Biochemist: A phenylalanine on a helix sits at the heart of this site, beside an open strand edge. The target is a hotdog fold domain-containing protein from Megasphaera: MTTACMAALSVRFLAKSWGTYVFKKTGMPAYTADLHIRFREAVPIGEEIRVVGRLKSQRNRLYLMEGIVYKATGAVAATAEAKLMAEK

The starting design is a 90-residue minibinder: DPDALGLTAADIEADPEGRHYRFRVRPPGREPVEVTLERTAPNTLILTVPKEDADEDVFEDAIAVVFNNFGNEIRVRPAKDPRQLIITIN

Co-folded model of the target and the binder:
């Protein structure tokens, strides 16, 4: 496991997890209509991260998702916001 | 779409006590990789991948499965064993 990109890794698995979340909820695949990622600070090799994800809102087939990656210090390492559209 | 769902809970096997879990992940263009979880405390899981598959793509897919099935807030740190991650669920 490489730790040089822990913040990037954290955002990537969040995005994957959100597609699965919408599929479980709707029974339909979803596509990511918008994804906004901000990298704030690097995460040193071996450092623990805390990742929080949540559904901000849902309207019809549109799901607004938010994710935040924290360093062990409590500082924000990265944030992500996404809009997912459930098909049909 | 089976490919879109290759990372999901449908493949998670668990023992009756909720101590050991197995599932498969399929990074794009690869054969499925078996991943195991061992619960070592009520909110702590040890994620293990095969030695030959201990790479960033496999870990990424495996963590996504954990995030989807065990909670929406997790802590992740590497273990001494490069095949393993220590995951704490909030």
């Amino acid at each position: 496991m490489t730790t040089a990109c822990m913040a990037a890794l954290s955002v990537r698995f969040l995005a994957k997890s959100w597609g699965t979340y919408v599929f479980k909820k709707t029974g339909m695949p979803a596509y990511t209509a918008d994804l906004h990622i901000r990298f704030r600070e690097a995460v040193p090799i071996g450092e623990e991260i805390r990742v929080v994800g949540r559904l901000k809102s849902q309207r019809n087939r549109l799901y607004l998702m938010e994710g935040i990656v924290y360093k062990a210090t409590g500082a924000v390492a990265a944030t992500a916001e996404a809009k997912l559209m459930a098909e049909k | 779409d089976p490919d879109a769902l290759g990372l999901t809970a449908a493949d998670i096997e668990a023992d009756p006590e909720g101590r050991h879990y197995r599932f498969r992940v399929r990074p794009p263009g690869r054969e499925p990789v078996e991943v195991t979880l061992e619960r070592t405390a009520p909110n702590t899981l040890i994620l293990t991948v095969p030695k030959e598959d201990a790479d960033e793509d496999v870990f990424e897919d495996a963590i996504a499965v954990v995030f989807n099935n065990f909670g929406n807030e997790i802590r992740v740190r590497p273990a001494k064993d490069p095949r393993q991650l220590i995951i704490t669920i909030n």

Structural biologist: Every structure and binding outcome here is predicted rather than measured.

Biochemist: Binder Phe67 nestles against target Phe13, Leu14, Ser17, Val51 and Gly53. What does Phe67 to Ala do to the strength of the complex?

Structural biologist: It greatly weakens the predicted complex, leaving no reliable pose. A methyl group probably cannot replace the ring between the target's helix and strand.

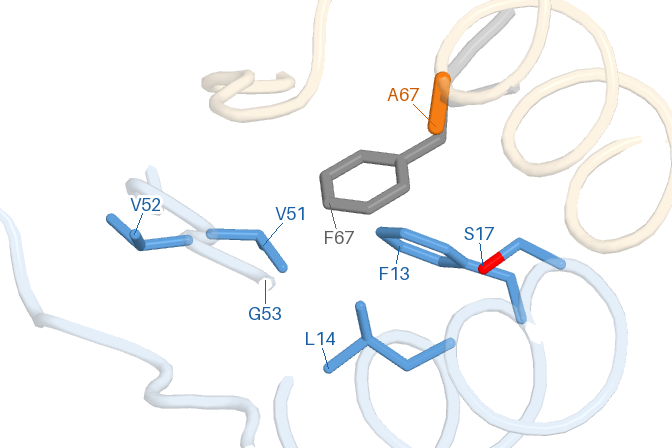
Phe67 to Ala, overlaid on the earlier pose, with the old side chain gray, the new one orange and target residues, including Phe13 and Val51, blue. Dashes in these pictures mark polar contacts in a single prediction; the description keeps to bonds found in a majority of the models.

Biochemist: Binder Phe59 touches target Met1, Glu60 pairs with target Arg12 and Lys16, and Glu73 with target Arg50. How would you characterise Phe59 to Tyr, Glu60 to Lys and Glu73 to Phe together?

Structural biologist: Severely impaired binding is predicted, with no clear docking. Lost charge pairing is a plausible cause, though the changes aren't separated.

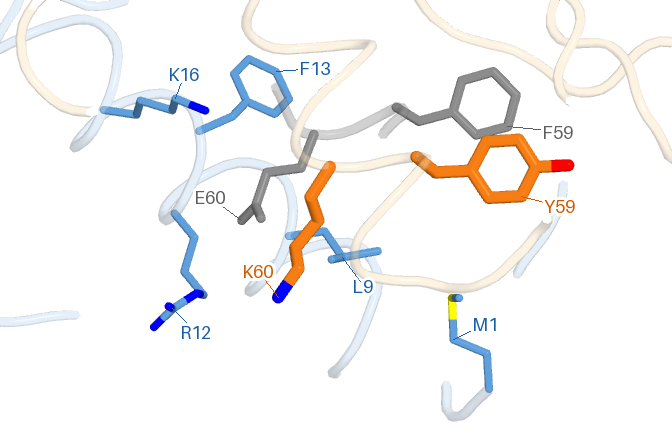
Glu60 to Lys and Phe59 to Tyr near target Met1, Arg12 and Lys16.

Biochemist: Binder Asn68 hydrogen-bonds to the target's Ser17 backbone and touches Thr20. Is binding gained or reduced with Asn68 to Trp?

Structural biologist: Sharply reduced in the prediction, which cannot place the binder confidently. The indole may be too bulky.

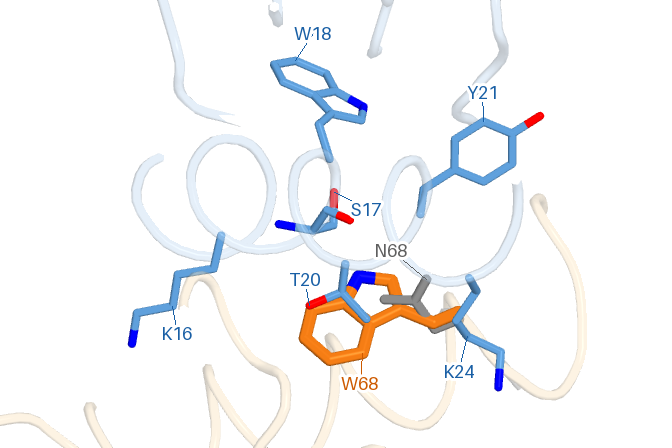
Asn68 to Trp beside target Ser17 and Thr20.

Biochemist: Binder Ala54 has no steady partner, Glu73 meets target Arg50 and Val52, and Pro78 target Gly46. After Ala54 to Pro, Glu73 to Lys and Pro78 to Gly, is binding more or less avid?

Structural biologist: Far less, as modelled, and the pose is uncertain. Lysine may repel target Arg50, but the other changes could also disturb the backbone.

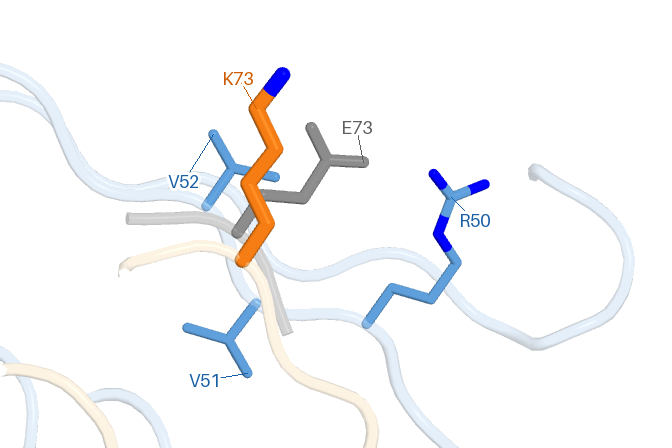
Glu73 to Lys near target Arg50 and Val52.

Biochemist: Binder Ala64 rests on target Phe13. I need something at least as good as the working design. Does Ala64 to Val clear that bar?

Structural biologist: No, it is predicted to fall far short, without a settled pose. There may be little room between the helices.

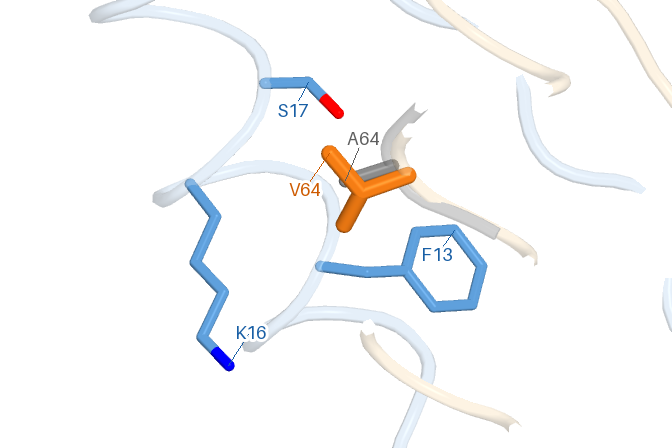
Ala64 to Val beside target Phe13, Lys16 and Ser17.

Biochemist: Back at binder Asn68, against target Ser17 and Thr20, does Asn68 to Val enhance binding?

Structural biologist: No, computed binding drops steeply, and no dependable arrangement emerges. Valine is compact but its side chain cannot hydrogen-bond, suggesting that polarity matters here.

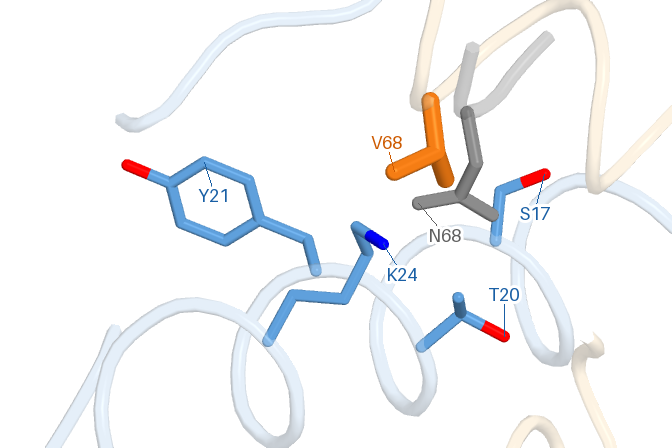
Asn68 to Val near target Ser17 and Thr20.

Biochemist: Binder Ile74 touches target Phe13 and pairs its backbone with target Val51. What does Ile74 to Asn do to the complex?

Structural biologist: It weakens it in the model. The backbone bond survives, but the Phe13 contact goes, as does binder Asp57's salt bridge to target Arg12. Asparagine probably suits that aromatic surface poorly.

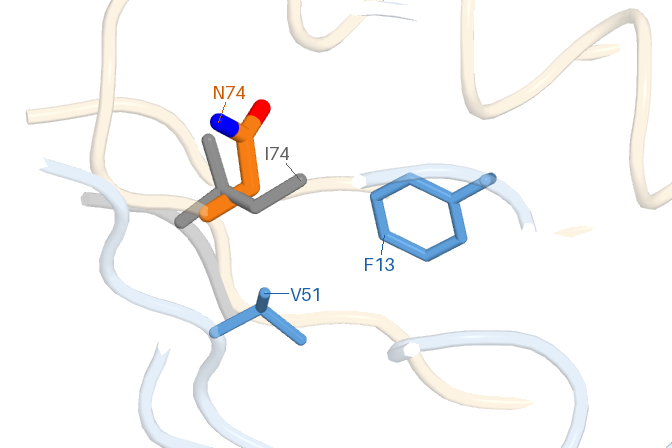
Ile74 to Asn with target Phe13 and Val51.

Biochemist: Binder Glu73 lies against target Val52 and forms a salt bridge with Arg50. Characterise Glu73 to Ala.

Structural biologist: Predicted binding is impaired. Alanine only grazes target Val51 and Val52, and although binder Leu7 now meets target Thr20, the lost salt bridge likely matters more.

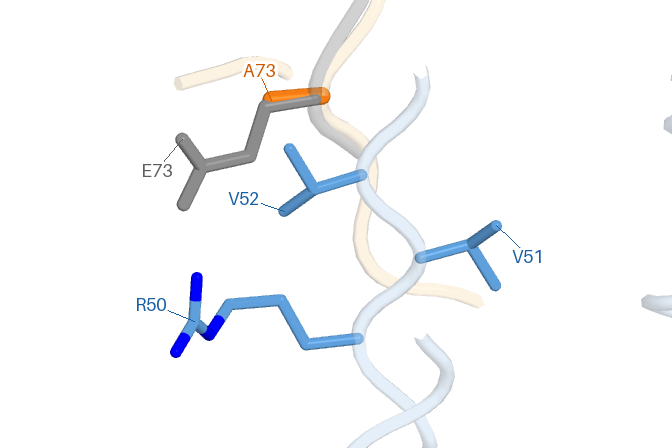
Glu73 to Ala near target Arg50, Val51 and Val52.

Biochemist: Binder Thr8 brushes target Thr20, Glu73 pairs with target Arg50, and Pro78 meets target Gly46. Is binding gained or reduced with Thr8 to Glu, Glu73 to Gln and Pro78 to Leu?

Structural biologist: Reduced, by prediction. Glu8 still brushes Thr20, Leu78 reaches target Met1 and Ile45, and Gln73 keeps the packing without the salt bridge. That again suggests charge, without isolating it.

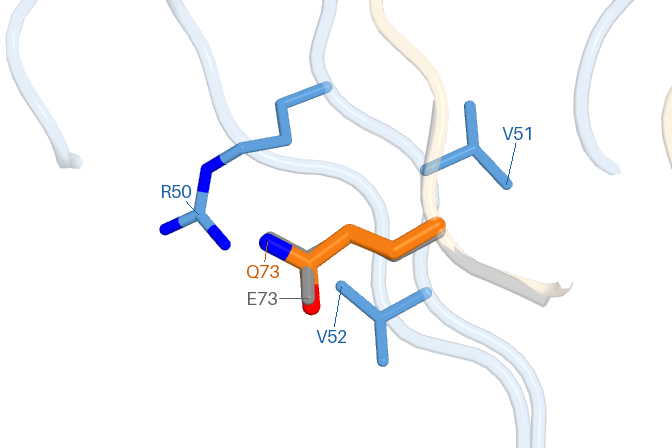
Glu73 to Gln beside target Arg50 and Val52.

Biochemist: Binder Asn72, in a loop, hydrogen-bonds to target Gly53 through backbone and side chain. After Asn72 to Pro, does the mutant bind more or less avidly?

Structural biologist: More avidly, the prediction suggests, so it becomes the working design. Only the backbone bond remains, so contacts don't explain the gain. Proline might stiffen the loop.

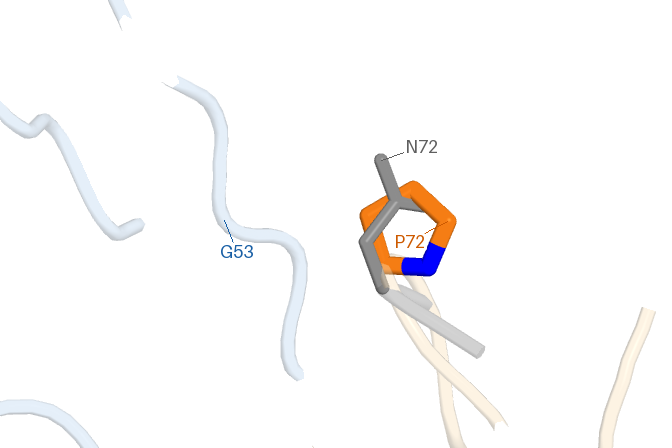
Asn72 to Pro beside target Gly53.

Biochemist: Binder Leu5 skims target Pro29 and Ala30, and Arg75 pairs with target Glu48 near Arg50. Binder Val76 touches target Met6 and bonds to the Ile49 backbone. Do Leu5 to Val, Arg75 to Gln and Val76 to Glu together at least match the working design?

Structural biologist: No, modelled binding falls far short, with no trustworthy pose. A charge against Met6 or the lost Glu48 pairing could be responsible.

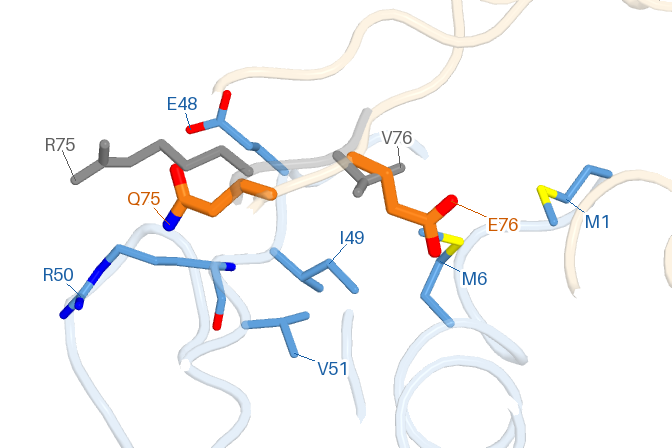
Arg75 to Gln and Val76 to Glu, overlaid on the earlier pose, near target Met6, Glu48 and Arg50.

Biochemist: Binder Asn68 now hydrogen-bonds to target Lys24 as well as Ser17. Does Asn68 to Phe enhance binding?

Structural biologist: No, it greatly reduces expected binding. The backbone bonds to Ser17 and the ring meets target Thr20, Tyr21 and Lys24, but binder Phe67 loses target Phe13. Added packing apparently cannot replace asparagine's polar fit.

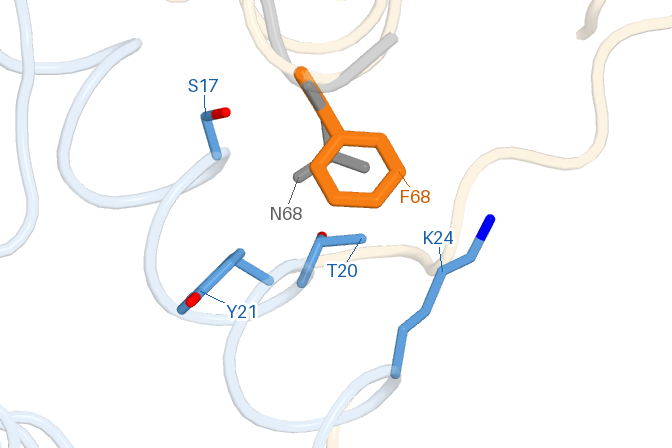
Asn68 to Phe among target Ser17, Thr20, Tyr21 and Lys24.

Biochemist: Binder Ala64 now touches target Phe13 and Ser17. What does Ala64 to Leu do to the complex?

Structural biologist: It weakens it drastically in the prediction, and the placement becomes unreliable. Crowding again seems likely.

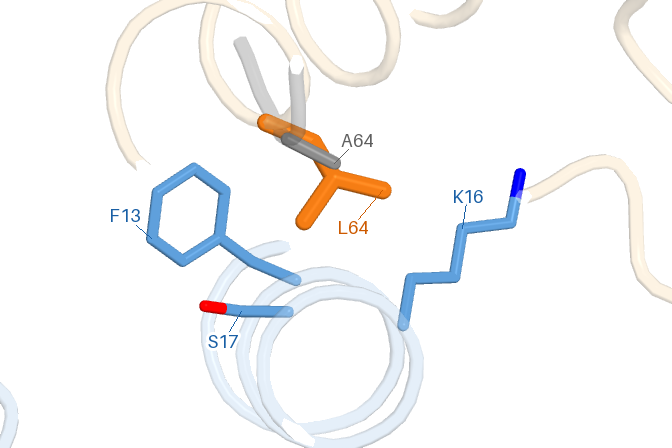
Ala64 to Leu near target Phe13 and Ser17.

Biochemist: At that same contact, how would you characterise Ala64 to Thr?

Structural biologist: Computed binding is impaired. Threonine meets target Lys16 and Ser17 but leaves Phe13, and binder Asn68 loses its Ser17 bond. Even modest bulk appears to unsettle the neighbours.

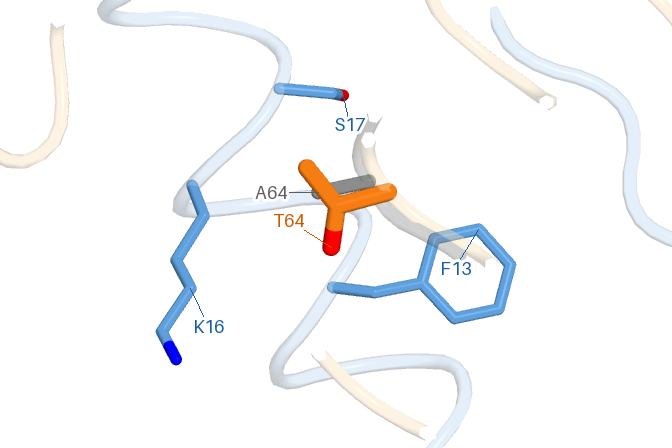
Ala64 to Thr beside target Phe13, Lys16 and Ser17.

Biochemist: Binder Glu73 still contacts target Arg50 and Val52. Is binding gained or reduced with Glu73 to Phe alone?

Structural biologist: Heavily reduced in the model, with no convincing pose. The ring presumably cannot make up for the carboxylate's attraction to Arg50.

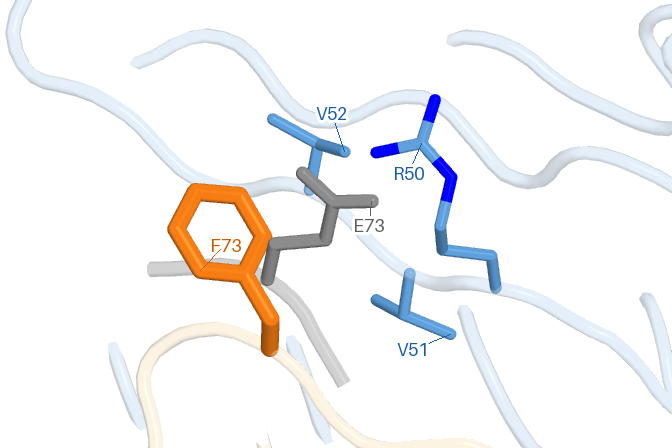
Glu73 to Phe near target Arg50 and Val52.

Biochemist: Returning to binder Ala64, against target Phe13 and Ser17, is binding more or less avid after Ala64 to Ile?

Structural biologist: Much less, as predicted. Isoleucine touches target Phe13 and Lys16, but the binder shifts, and its Glu60 loses packing against target Leu9, Arg12 and Phe13. The larger side chain probably displaces the helix.

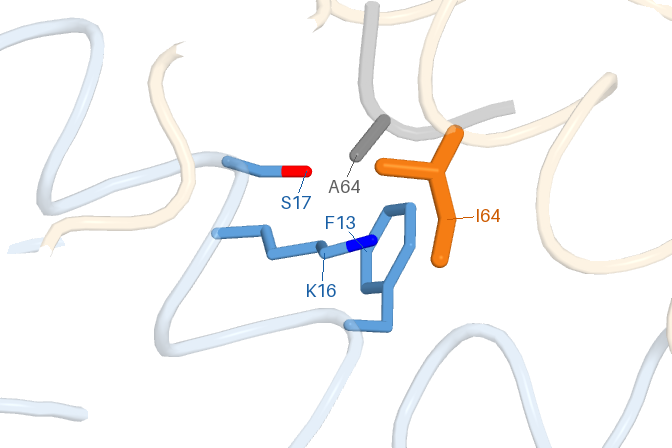
Ala64 to Ile near target Phe13 and Lys16.

Biochemist: Take binder Glu73 again, packed against target Val52 and its charge partner Arg50. Is Glu73 to Asp at least as good as the working design?

Structural biologist: Yes, it is predicted to surpass it, and is carried forward with Pro72. Aspartate keeps the salt bridge and Val52 contact without packing against Arg50. Its shorter chain may hold the charge in place with less flexibility to lose.

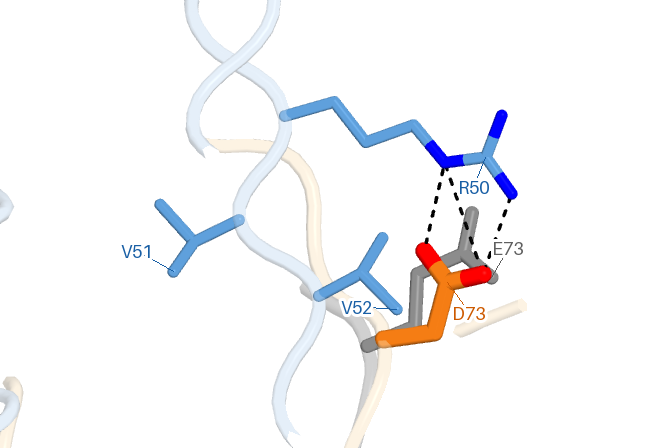
Glu73 to Asp beside target Arg50 and Val52.

Biochemist: Binder Asp1 makes no lasting target contact. Does Asp1 to Gly enhance binding?

Structural biologist: No, predicted binding is essentially unaltered, so the working design stays. Glycine merely grazes target Pro29, probably too lightly to matter.

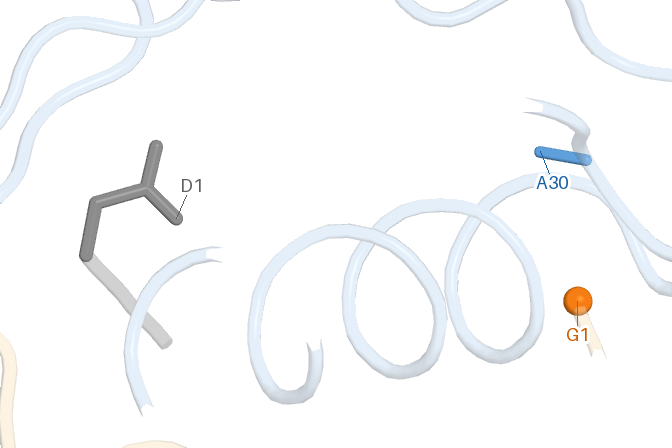
Asp1 to Gly near target Ala30, with the old binder overlaid on the new pose.

Biochemist: Binder Asp1 remains unpartnered, Pro72 bonds to target Gly53, and Arg75 lies against target Glu48 and Arg50. What do Asp1 to Gly, Pro72 to Asn and Arg75 to Tyr together do to the complex?

Structural biologist: They strengthen it in the prediction, and all are kept. Gly1 skims target Ala30, Asn72 regains its side-chain bond to Gly53, and Tyr75 rests on Glu48 and Arg50. Binder Phe67 also reaches target Val52, and binder Asn69 bonds to target Lys24. Removing a positive charge beside Arg50 may help, but no mutant isolates that change.

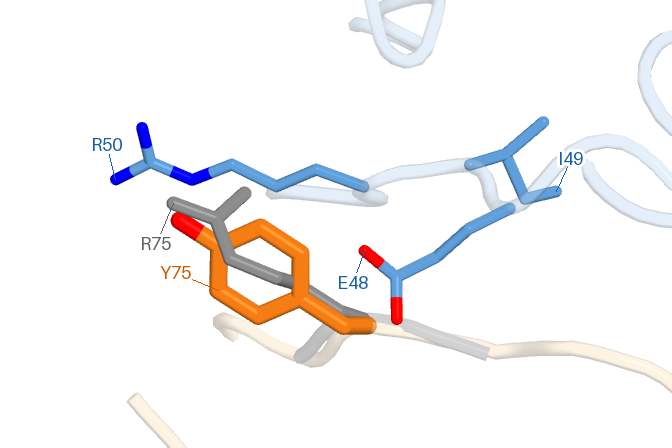
Arg75 to Tyr beside target Glu48 and Arg50.

Biochemist: Which design comes out best overall?

Structural biologist: That last one, predicted to bind far better than the start, with a confident interface. Its net changes are Asp1 to Gly, Glu73 to Asp and Arg75 to Tyr: GPDALGLTAADIEADPEGRHYRFRVRPPGREPVEVTLERTAPNTLILTVPKEDADEDVFEDAIAVVFNNFGNDIYVRPAKDPRQLIITIN

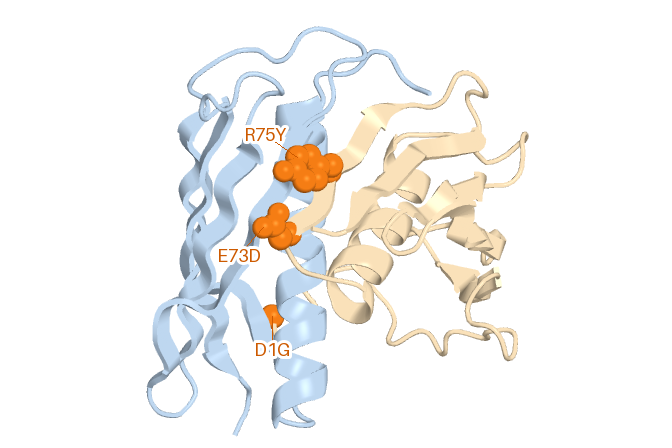
The final complex, with the target pale blue, the binder pale orange and side chains that differ from the start as orange spheres.

Biochemist: So what does this target want from a binder?

Structural biologist: The predictions favor a helix fitted closely against the target's helix. On the binder, that means a large hydrophobic Phe67 beside target Phe13, a tiny Ala64, and a hydrogen-bonding Asn68 at target Ser17. Acidic Glu56, Glu60 and Asp61 face the target's Arg12 and Lys16 patch, though none is tested alone.

They also favor a binder loop and strand bonded to the backbone of target Gly53, Val51 and Ile49. Binder position 73 needs an acid for target Arg50, preferably aspartate, and position 74 does better with isoleucine than with a polar amide. Position 72 accepts asparagine or proline, while support for Tyr75 and nonpolar Val76 comes only from combined changes. The predictions argue against enlarging Ala64, cutting back Phe67, making position 68 hydrophobic or giving up the negative charge at 73.